# Fitting a nanobody to a helical patch of a stress-response barrel protein

The site on this bacterial stress-response A/B barrel domain-containing protein posed a mixed chemical problem. Its helices displayed aromatic rings and small nonpolar side chains among lysines and acidic residues, so a binder had to cover greasy surface while leaving the charges with either water or a partner. All structures and binding changes described here were computed, not measured.

Target sequence: MIKHIVMWKLKDEAEGNSKAENAKIIKNSLEDLKEKINEIVHLEVGIDVNKSEQAYDVVLYSTFNSLEDLDSYQKNPDHVKAGYFVKKVASSRVVVDYEV

Starting nanobody sequence: EVQLQASGGGLVQPGGSLRLSCAASGIIVSDNLMSWYRQAPGKQREVVATITDEGKTAYQDSVEGRFTISRDMAKNTVYLQMNSLKPEDTAVYFCNADVVIKGRKQYWGQGTQVTVSS

Folding the sequences together gives this model.
């Protein structure tokens, strides 16, 4: 199985909303994908609460059966729609994909 | 004030082609994420094709290679070219705009019926 972990830093303000408002929109948009994309085994979006010096703002924690399923998920039009908003409001993105 | 006018549906035989059109007003199609959705009787509405403001396209697996989303900036119109149509493609097709100004808002066109039957 594959864990797909993504973290974003968000712009302080973007698309007429604060960072906090945009984090909630991202969480709702990405968590809705579980009902739409069959390849998703598990998907959770977290919003950072500690706000430490090195903290990112939002994390995606997800699970797929294979790298092929991860690729299909990323190409899915529902994912592209959700990712479109994330791209407009995020300032950086890091990712780790690992096997369990 | 945002209006999406979908047209081009009809009755077509299996293996045939149709081109759907979505004329937009109140937004610019090349500045927003545009999509085509479909809804078959008794099923949930699903996205079949999307095109981002940067021109990136994505397709549902069942239509990839047969359907092509495109846009005409001069006419402010989005198209769905549907080739090699199958009975399973029978649905009402809806144009959608995803506008991110002040949060996220979606706008829907009226549906256009596509029927694939002998």
């Amino acid at each position: 199985m594959i864990k797909h972990i993504v973290m974003w830093k968000l712009k302080d303000e973007a698309e007429g909303n604060s960072k906090a408002e945009n984090a909630k929109i991202i969480k709702n948009s990405l968590e809705d994908l579980k009902e739409k994309i069959n390849e998703i085994v598990h998907l959770e979006v977290g919003i950072d609460v500690n706000k430490s010096e090195q903290a990112y703002d939002v994390v995606l924690y997800s699970t797929f059966n294979s790298l092929e399923d991860l690729d299909s998920y990323q190409k899915n039009p529902d994912h592209v729609k959700a990712g479109y908003f994330v791209k407009k409001v995020a300032s950086s993105r890091v990712v780790v994909d690992y096997e369990v | 004030e945002v209006q999406l006018q979908a047209s081009g549906g009809g009755l077509v035989q299996p293996g045939g082609s149709l081109r759907l059109s979505c004329a937009a007003s109140g937004i610019i199609v090349s500045d927003n994420l545009m999509s085509w959705y479909r809804q078959a009787p008794g099923k949930q509405r699903e996205v079949v094709a999307t095109i981002t403001d940067e021109g990136k396209t994505a397709y549902q697996d069942s239509v990839e290679g047969r359907f092509t989303i495109s846009r005409d900036m001069a006419k402010n119109t989005v198209y769905l070219q549907m080739n090699s149509l199958k009975p399973e493609d029978t649905a009402v097709y809806f144009c959608n705009a995803d506008v991110v100004i002040k949060g996220r808002k979606q706008y829907w066109g009226q549906g256009t019926q596509v029927t694939v039957s002998s």

Residues are numbered sequentially along each chain, not by an antibody scheme. In the starting model, target Lys81 lay among binder Leu33, Ser35, Tyr37, Asn96 and Asp98. Target Tyr84 met all three of the binder's variable loops (CDR1, CDR2 and CDR3), while target Pro77 and Val80 offered a neighbouring nonpolar patch. Each design was compared with its parent sequence, the best one found up to that point.

## 1. Tyr59Phe

The binder was modified through Tyr59Phe, and its predicted affinity held steady. This CDR2 residue only grazed target Lys75 and Pro77, with or without its hydroxyl, which suggests that the group contributed little. The starting sequence remained the parent.

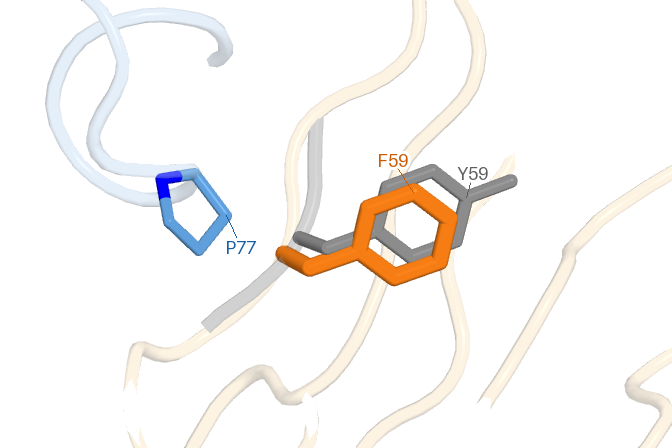
Tyr59Phe beside target Pro77, with the old side chain in gray, the new one in orange and the target in blue. Here and below, any dashes link polar atoms that lie close in one sampled model; the discussion ignores those that don't recur across predictions.

## 2. Ser35Pro and Lys56Tyr

The predicted consequence of Ser35Pro with Lys56Tyr was greatly weakened binding. Binder Ser35 in CDR1 had hydrogen-bonded to target Lys81, whereas Lys56 in CDR2 had scarcely reached target Val80. The variant could not be placed reliably, so its contacts were unknown. Proline may have disturbed the backbone, but this design could not separate the two mutations, and both were dropped.

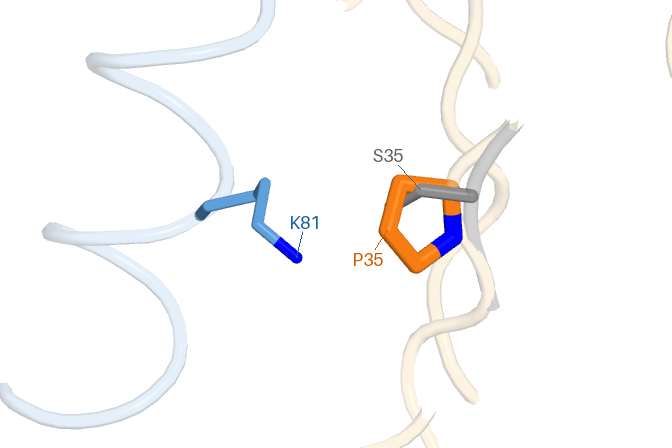
Ser35Pro and target Lys81, with the variant laid onto the earlier design's pose.

## 3. Leu33Phe and Lys56Ile

Modelled binding by the Leu33Phe, Lys56Ile variant trailed far behind that of the parent sequence. In CDR1, Phe33 kept leucine's contacts with target Lys81 and Tyr84 and added Lys88, while binder Ile56 now rested against target Tyr84.

Binder Tyr37 traded packing on target Lys81 for hydrogen bonds to it and Asp78, but binder Ser35 and Asp53 lost their hydrogen bonds to the target. Added bulk may have unsettled the fit, and neither mutation was kept.

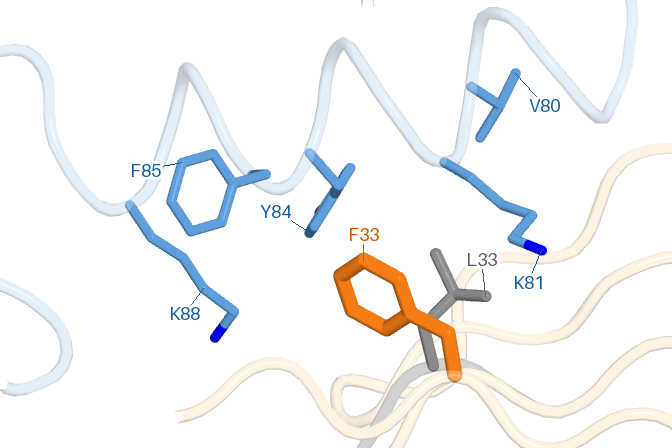
Leu33Phe among target Val80, Lys81, Tyr84, Phe85 and Lys88.

## 4. Asp31Gly

In this binder, Asp31Gly reduced predicted binding and was discarded. This CDR1 position made only glancing contact with target Tyr84 before and after, so the contacts did not explain the loss. Glycine allows more backbone conformations and may have loosened the loop.

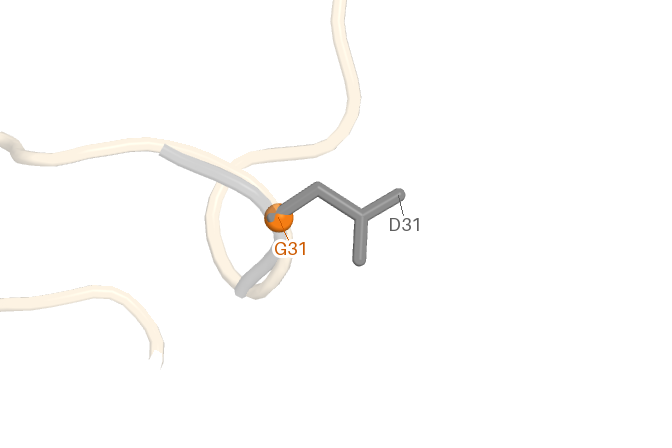
Asp31Gly, with no target residue close enough to be drawn.

## 5. Thr50Leu and Tyr59Arg

With Thr50Leu and Tyr59Arg, the modelled association seemed to hold. In CDR2, Leu50 retained threonine's packing against target Pro77 and Val80 and also reached Lys81, while Arg59 stayed peripheral. Binder Tyr37 gained a hydrogen bond to target Lys81, but binder Ser35, Asp53 and Arg104 lost theirs to target Lys81, Tyr84 and Ser29, respectively. Gains and losses may have cancelled, and the parent sequence stood.

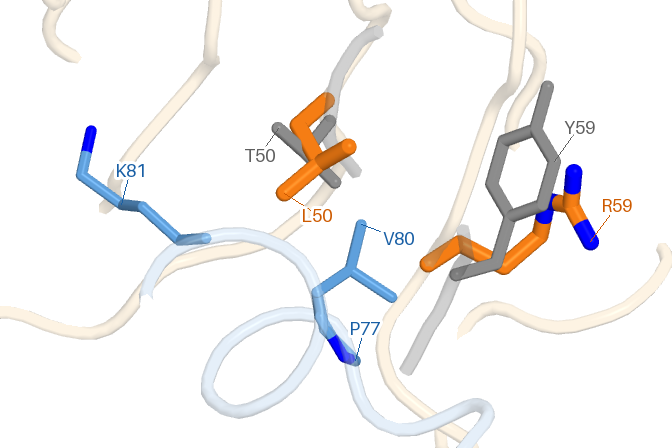
Thr50Leu and Tyr59Arg with target Pro77, Val80 and Lys81.

## 6. Asp98Glu and Ile101Ser

Computed against the parent sequence, Asp98Glu with Ile101Ser was strongly positive for binding. In CDR3, Glu98 preserved the salt bridge to target Lys81, and Ser101, like isoleucine, only brushed target Glu15. Binder Thr50 gained packing against target Lys81, as did binder Arg104 against target Ser29 and Ala82. Hydrogen bonds from binder Lys102 and Arg104 to the target backbone disappeared.

Glutamate's extra methylene may have let the charges pair more comfortably, and serine may have suited an exposed position better than isoleucine. Neither was tested alone, and both entered the new parent sequence.

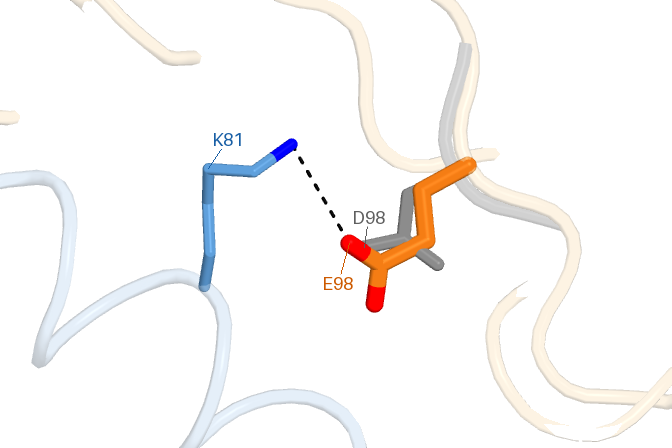
Asp98Glu beside target Lys81.

## 7. Ser35Pro

Ser35Pro was introduced alone, and predicted affinity fell sharply. Proline touched target Lys81 but could not replace serine's hydrogen bond. Binder Asn96 also lost its bond to that lysine, and binder Arg104 left target Ala82.

Design 5 had lost the Ser35 bond without a net penalty, so the likelier trouble was proline itself, which lacks a backbone amide hydrogen and fits poorly within a strand. The mutation was rejected.

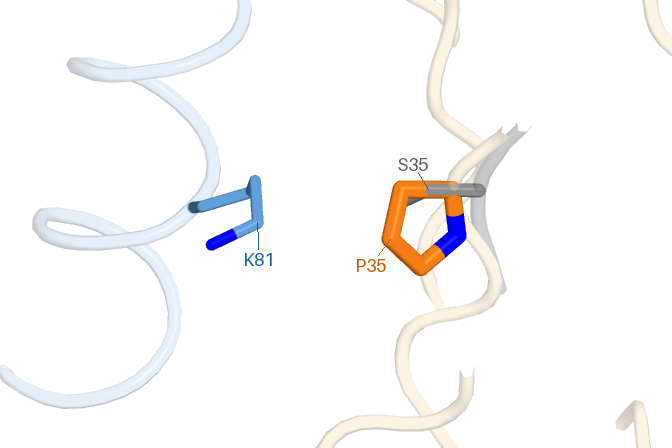
Ser35Pro beside target Lys81.

## 8. Ala58Leu

The computed consequence of Ala58Leu was much weaker binding. In CDR2, alanine had nestled against target Pro77 and Val80, whereas leucine kept only Val80. Binder Tyr37, Val47 and Thr50 also lost packing against target Lys81, Asp78 and Pro77, respectively. The larger side chain probably wedged apart surfaces that a methyl group had allowed to meet, and alanine was retained.

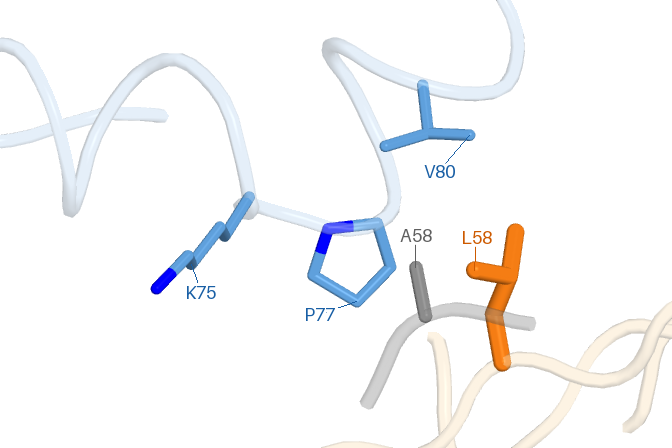
Ala58Leu with target Lys75, Pro77 and Val80.

## 9. Asp53Ser and Glu54Gly

Predicted binding by the Asp53Ser, Glu54Gly variant trailed that of the parent sequence. In CDR2, Ser53 kept a hydrogen bond to target Tyr84 but gave up aspartate's packing on it and the salt bridge to target Lys88. Binder Gly54 lost the bridge to target Lys87, which now lay near the like charge of binder Lys56. Shortening both side chains plausibly cost both packing and charge balance, and the pair was dropped.

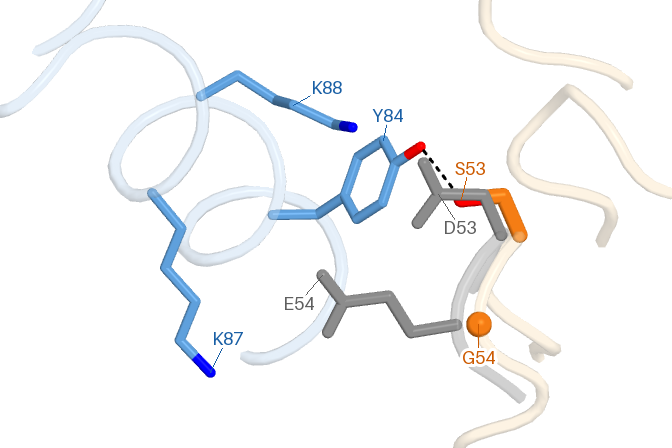
Asp53Ser and Glu54Gly with target Tyr84, Lys87 and Lys88.

## 10. Ser35Trp

In this binder, Ser35Trp severely reduced predicted binding. No trustworthy arrangement of the complex emerged, so any explanation was tentative. The small serine had hydrogen-bonded to target Lys81 in a closely surrounded spot, where an indole ring probably had no room. Serine stayed.

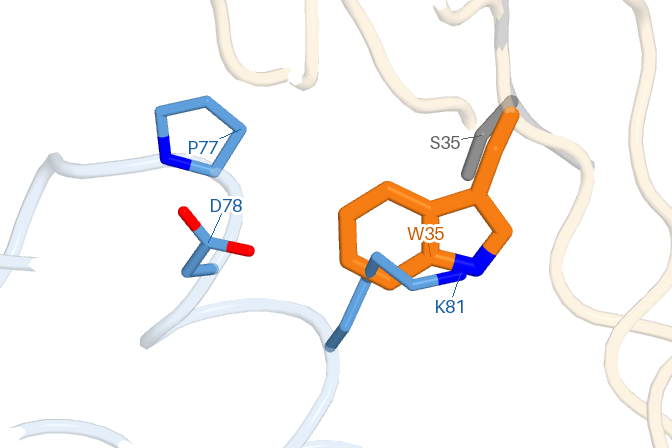
Ser35Trp laid onto the earlier design's pose, with target Pro77, Asp78 and Lys81.

## 11. Arg104Met

With Arg104Met, the modelled association seemed to deteriorate. This CDR3 arginine had lain against target Ile25, Ser29, Ala82 and Phe85 and hydrogen-bonded to Ser29. Methionine kept only Phe85, although binder Lys102 regained its backbone bond with target Glu15. Arginine, which was retained, apparently suited this mixed surface by combining a long stem with a polar tip.

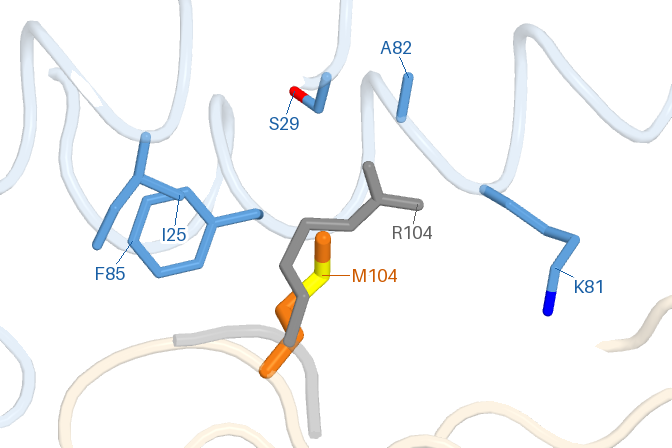
Arg104Met among target Ile25, Ser29, Lys81, Ala82 and Phe85.

## 12. Asp31Asn

The predicted consequence of Asp31Asn was preserved binding, and the parent sequence was unchanged. Asparagine, like aspartate, hardly touched target Tyr84. Read beside design 4, this suggested that the negative charge was dispensable, and that glycine's cost had come from flexibility or the missing side chain.

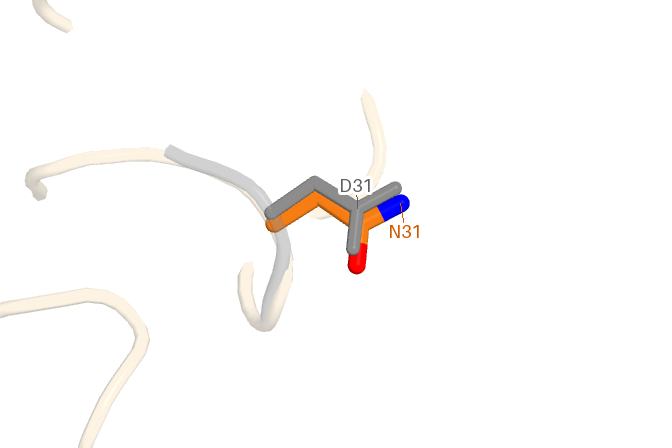
Asp31Asn, with no target residue near enough to appear.

## 13. Tyr59Phe and Gly103Arg

Computed binding by the Tyr59Phe, Gly103Arg variant fell far short of the parent's. Binder position 59 remained marginal. In CDR3, Gly103 had skimmed target Asn17 and Ile25, and arginine skimmed only Asn17. Binder Arg104 lost packing against target Ser29 and Ala82, and binder Thr50 against target Lys81.

Because Tyr59Phe had been neutral in the earlier parent, suspicion fell on Gly103Arg, which may have reshaped the loop. Neither was kept.

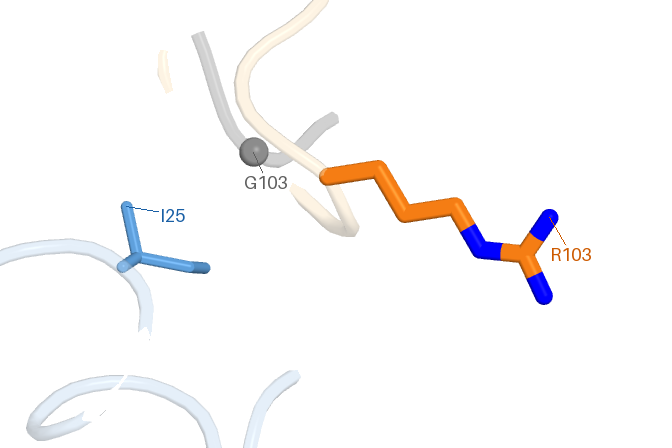
Gly103Arg near target Ile25.

## 14. Val100Pro and Ser101Gly

Together, Val100Pro and Ser101Gly did not appreciably alter predicted binding. In CDR3, Pro100 kept valine's contacts with target Tyr84 and Lys88 but lost Glu15 and Phe85, while the Gly101 backbone hydrogen-bonded to target Glu15. Target Lys81 lost its salt bridge with binder Glu98 and gained a hydrogen bond with binder Gln106. The new bonds may have offset the losses, and the pair was not adopted.

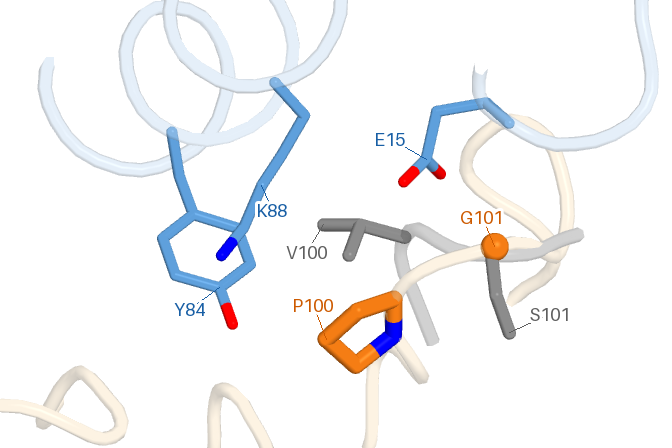
Val100Pro and Ser101Gly with target Glu15, Tyr84 and Lys88, the old binder laid onto the new pose.

## 15. Asp53Val and Val100Phe

With Asp53Val and Val100Phe, the modelled association seemed to deteriorate greatly. Binder Val53 still touched target Tyr84 but lost the hydrogen bond to it and the salt bridge to target Lys88. Binder Phe100 kept target Glu15, Tyr84 and Phe85 but lost Lys88, and binder Glu54 switched from target Lys87 to Tyr84. Lost pairing or a crowding ring could have been responsible, and both mutations were discarded.

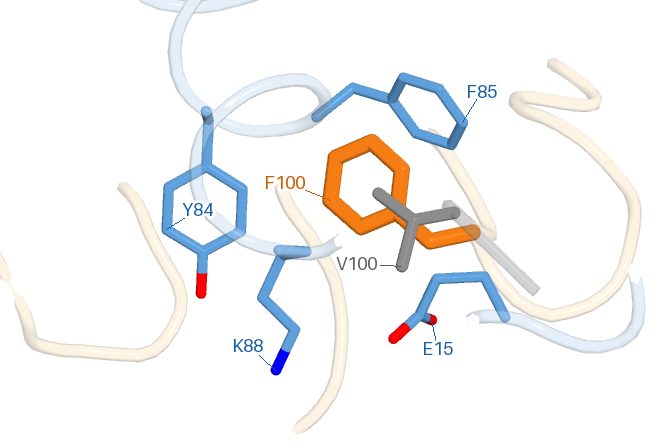
Val100Phe among target Glu15, Tyr84, Phe85 and Lys88.

## 16. Asp53Ile

Computed against the parent sequence, Asp53Ile was positive for binding and was carried forward. Isoleucine lay against target Tyr84, giving up aspartate's hydrogen bond and salt bridge. Binder Glu54 left target Lys87 to pack against and hydrogen-bond with Tyr84. Binder Tyr37 exchanged packing on target Lys81 for a hydrogen bond to Asp78, and binder Val100 lost target Phe85.

Nonpolar cover for the tyrosine ring may have been worth more than exposed salt bridges, with which water competes. Valine had made similar contacts in design 15, which pointed toward Val100Phe as the liability there without proving it.

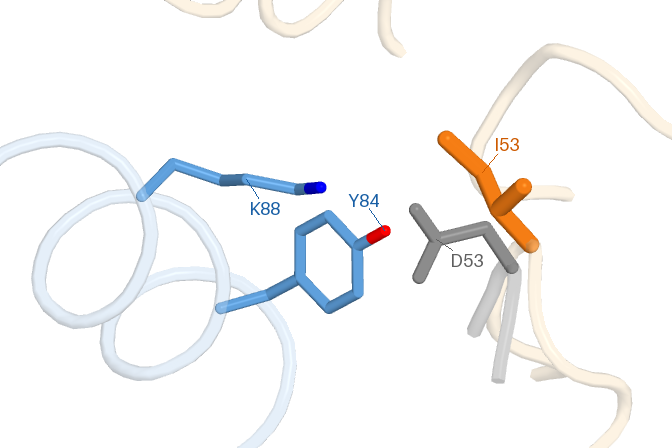
Asp53Ile with target Tyr84 and Lys88.

## 17. Gly103Met

The binder was modified through Gly103Met, and its predicted affinity dropped steeply. Glycine had lightly touched target Ile25 and Phe85, and methionine only Ile25, a change too small to explain the result. Together with design 13, this suggested that CDR3 needed a backbone shape most accessible to glycine, which was retained.

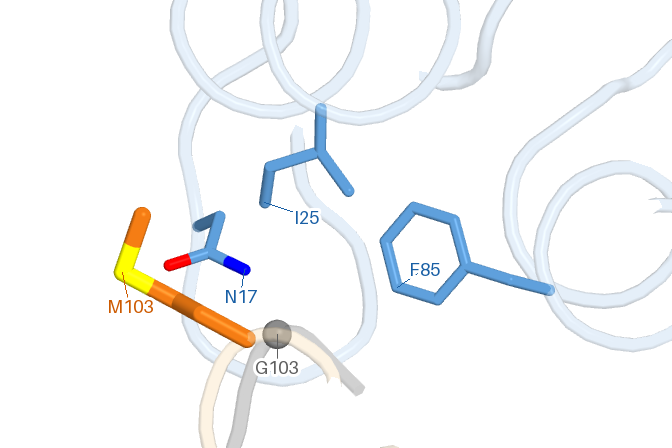
Gly103Met with target Asn17, Ile25 and Phe85.

## 18. Glu54Asp

The computed consequence of Glu54Asp was preserved binding. Binder Glu54 had packed against and hydrogen-bonded to target Tyr84, which the shorter aspartate scarcely reached. Those contacts therefore seemed dispensable, and unlikely to have been the main source of the gain in design 16. The parent sequence stood.

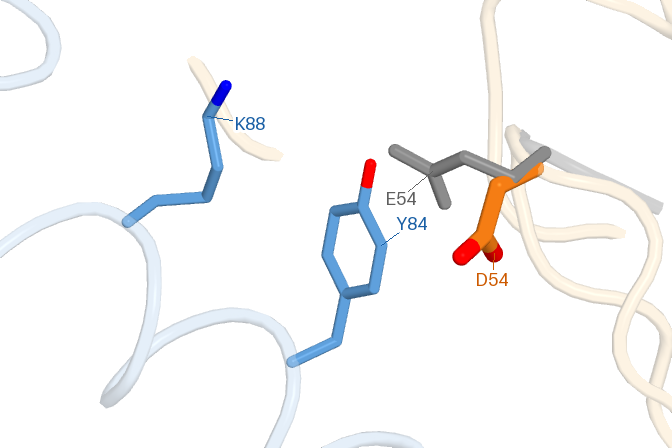
Glu54Asp with target Tyr84 and Lys88.

## The final design and what the predictions favored

Design 16 was the best overall, carrying Asp53Ile, Asp98Glu and Ile101Ser. It was predicted to bind far better than the starting nanobody, and its interface was modelled with confidence.

Final sequence: EVQLQASGGGLVQPGGSLRLSCAASGIIVSDNLMSWYRQAPGKQREVVATITIEGKTAYQDSVEGRFTISRDMAKNTVYLQMNSLKPEDTAVYFCNAEVVSKGRKQYWGQGTQVTVSS

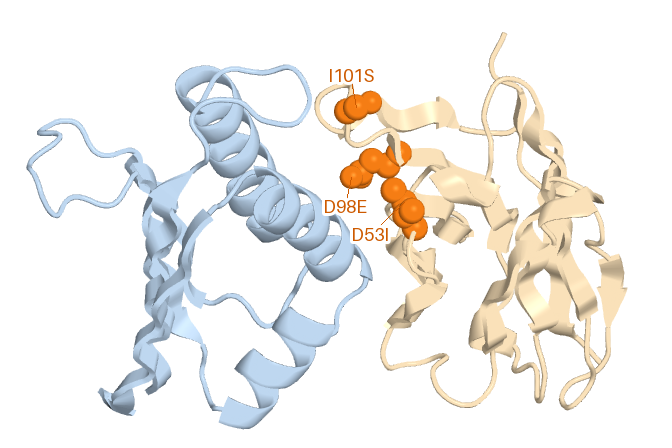
The final complex, with the target pale blue, the binder pale orange and side chains that differ from the start as orange spheres.

The predictions favored a binder organized around target Lys81 and Tyr84. The lysine was met by hydrogen bonds from binder Tyr37 and Asn96 and a salt bridge from Glu98, which was favored in company with Ser101. The tyrosine was covered by the moderately sized binder residues Leu33, Thr52, Ile53 and Val100, with isoleucine preferred to aspartate at 53. On the flanks, the models favored a small Ala58 against target Pro77 and Val80, and a long, polar-tipped Arg104 spanning target Ser29 and Phe85.

Binder positions 54 and 59 tolerated conservative changes, as did 31. The predictions argued against proline or tryptophan at 35, leucine at 58, glycine at 31, methionine at 104, replacing Gly103, and shortening 53 and 54 together. Phenylalanine at 33 or 100 also looked unfavorable, although each was tested only alongside another mutation.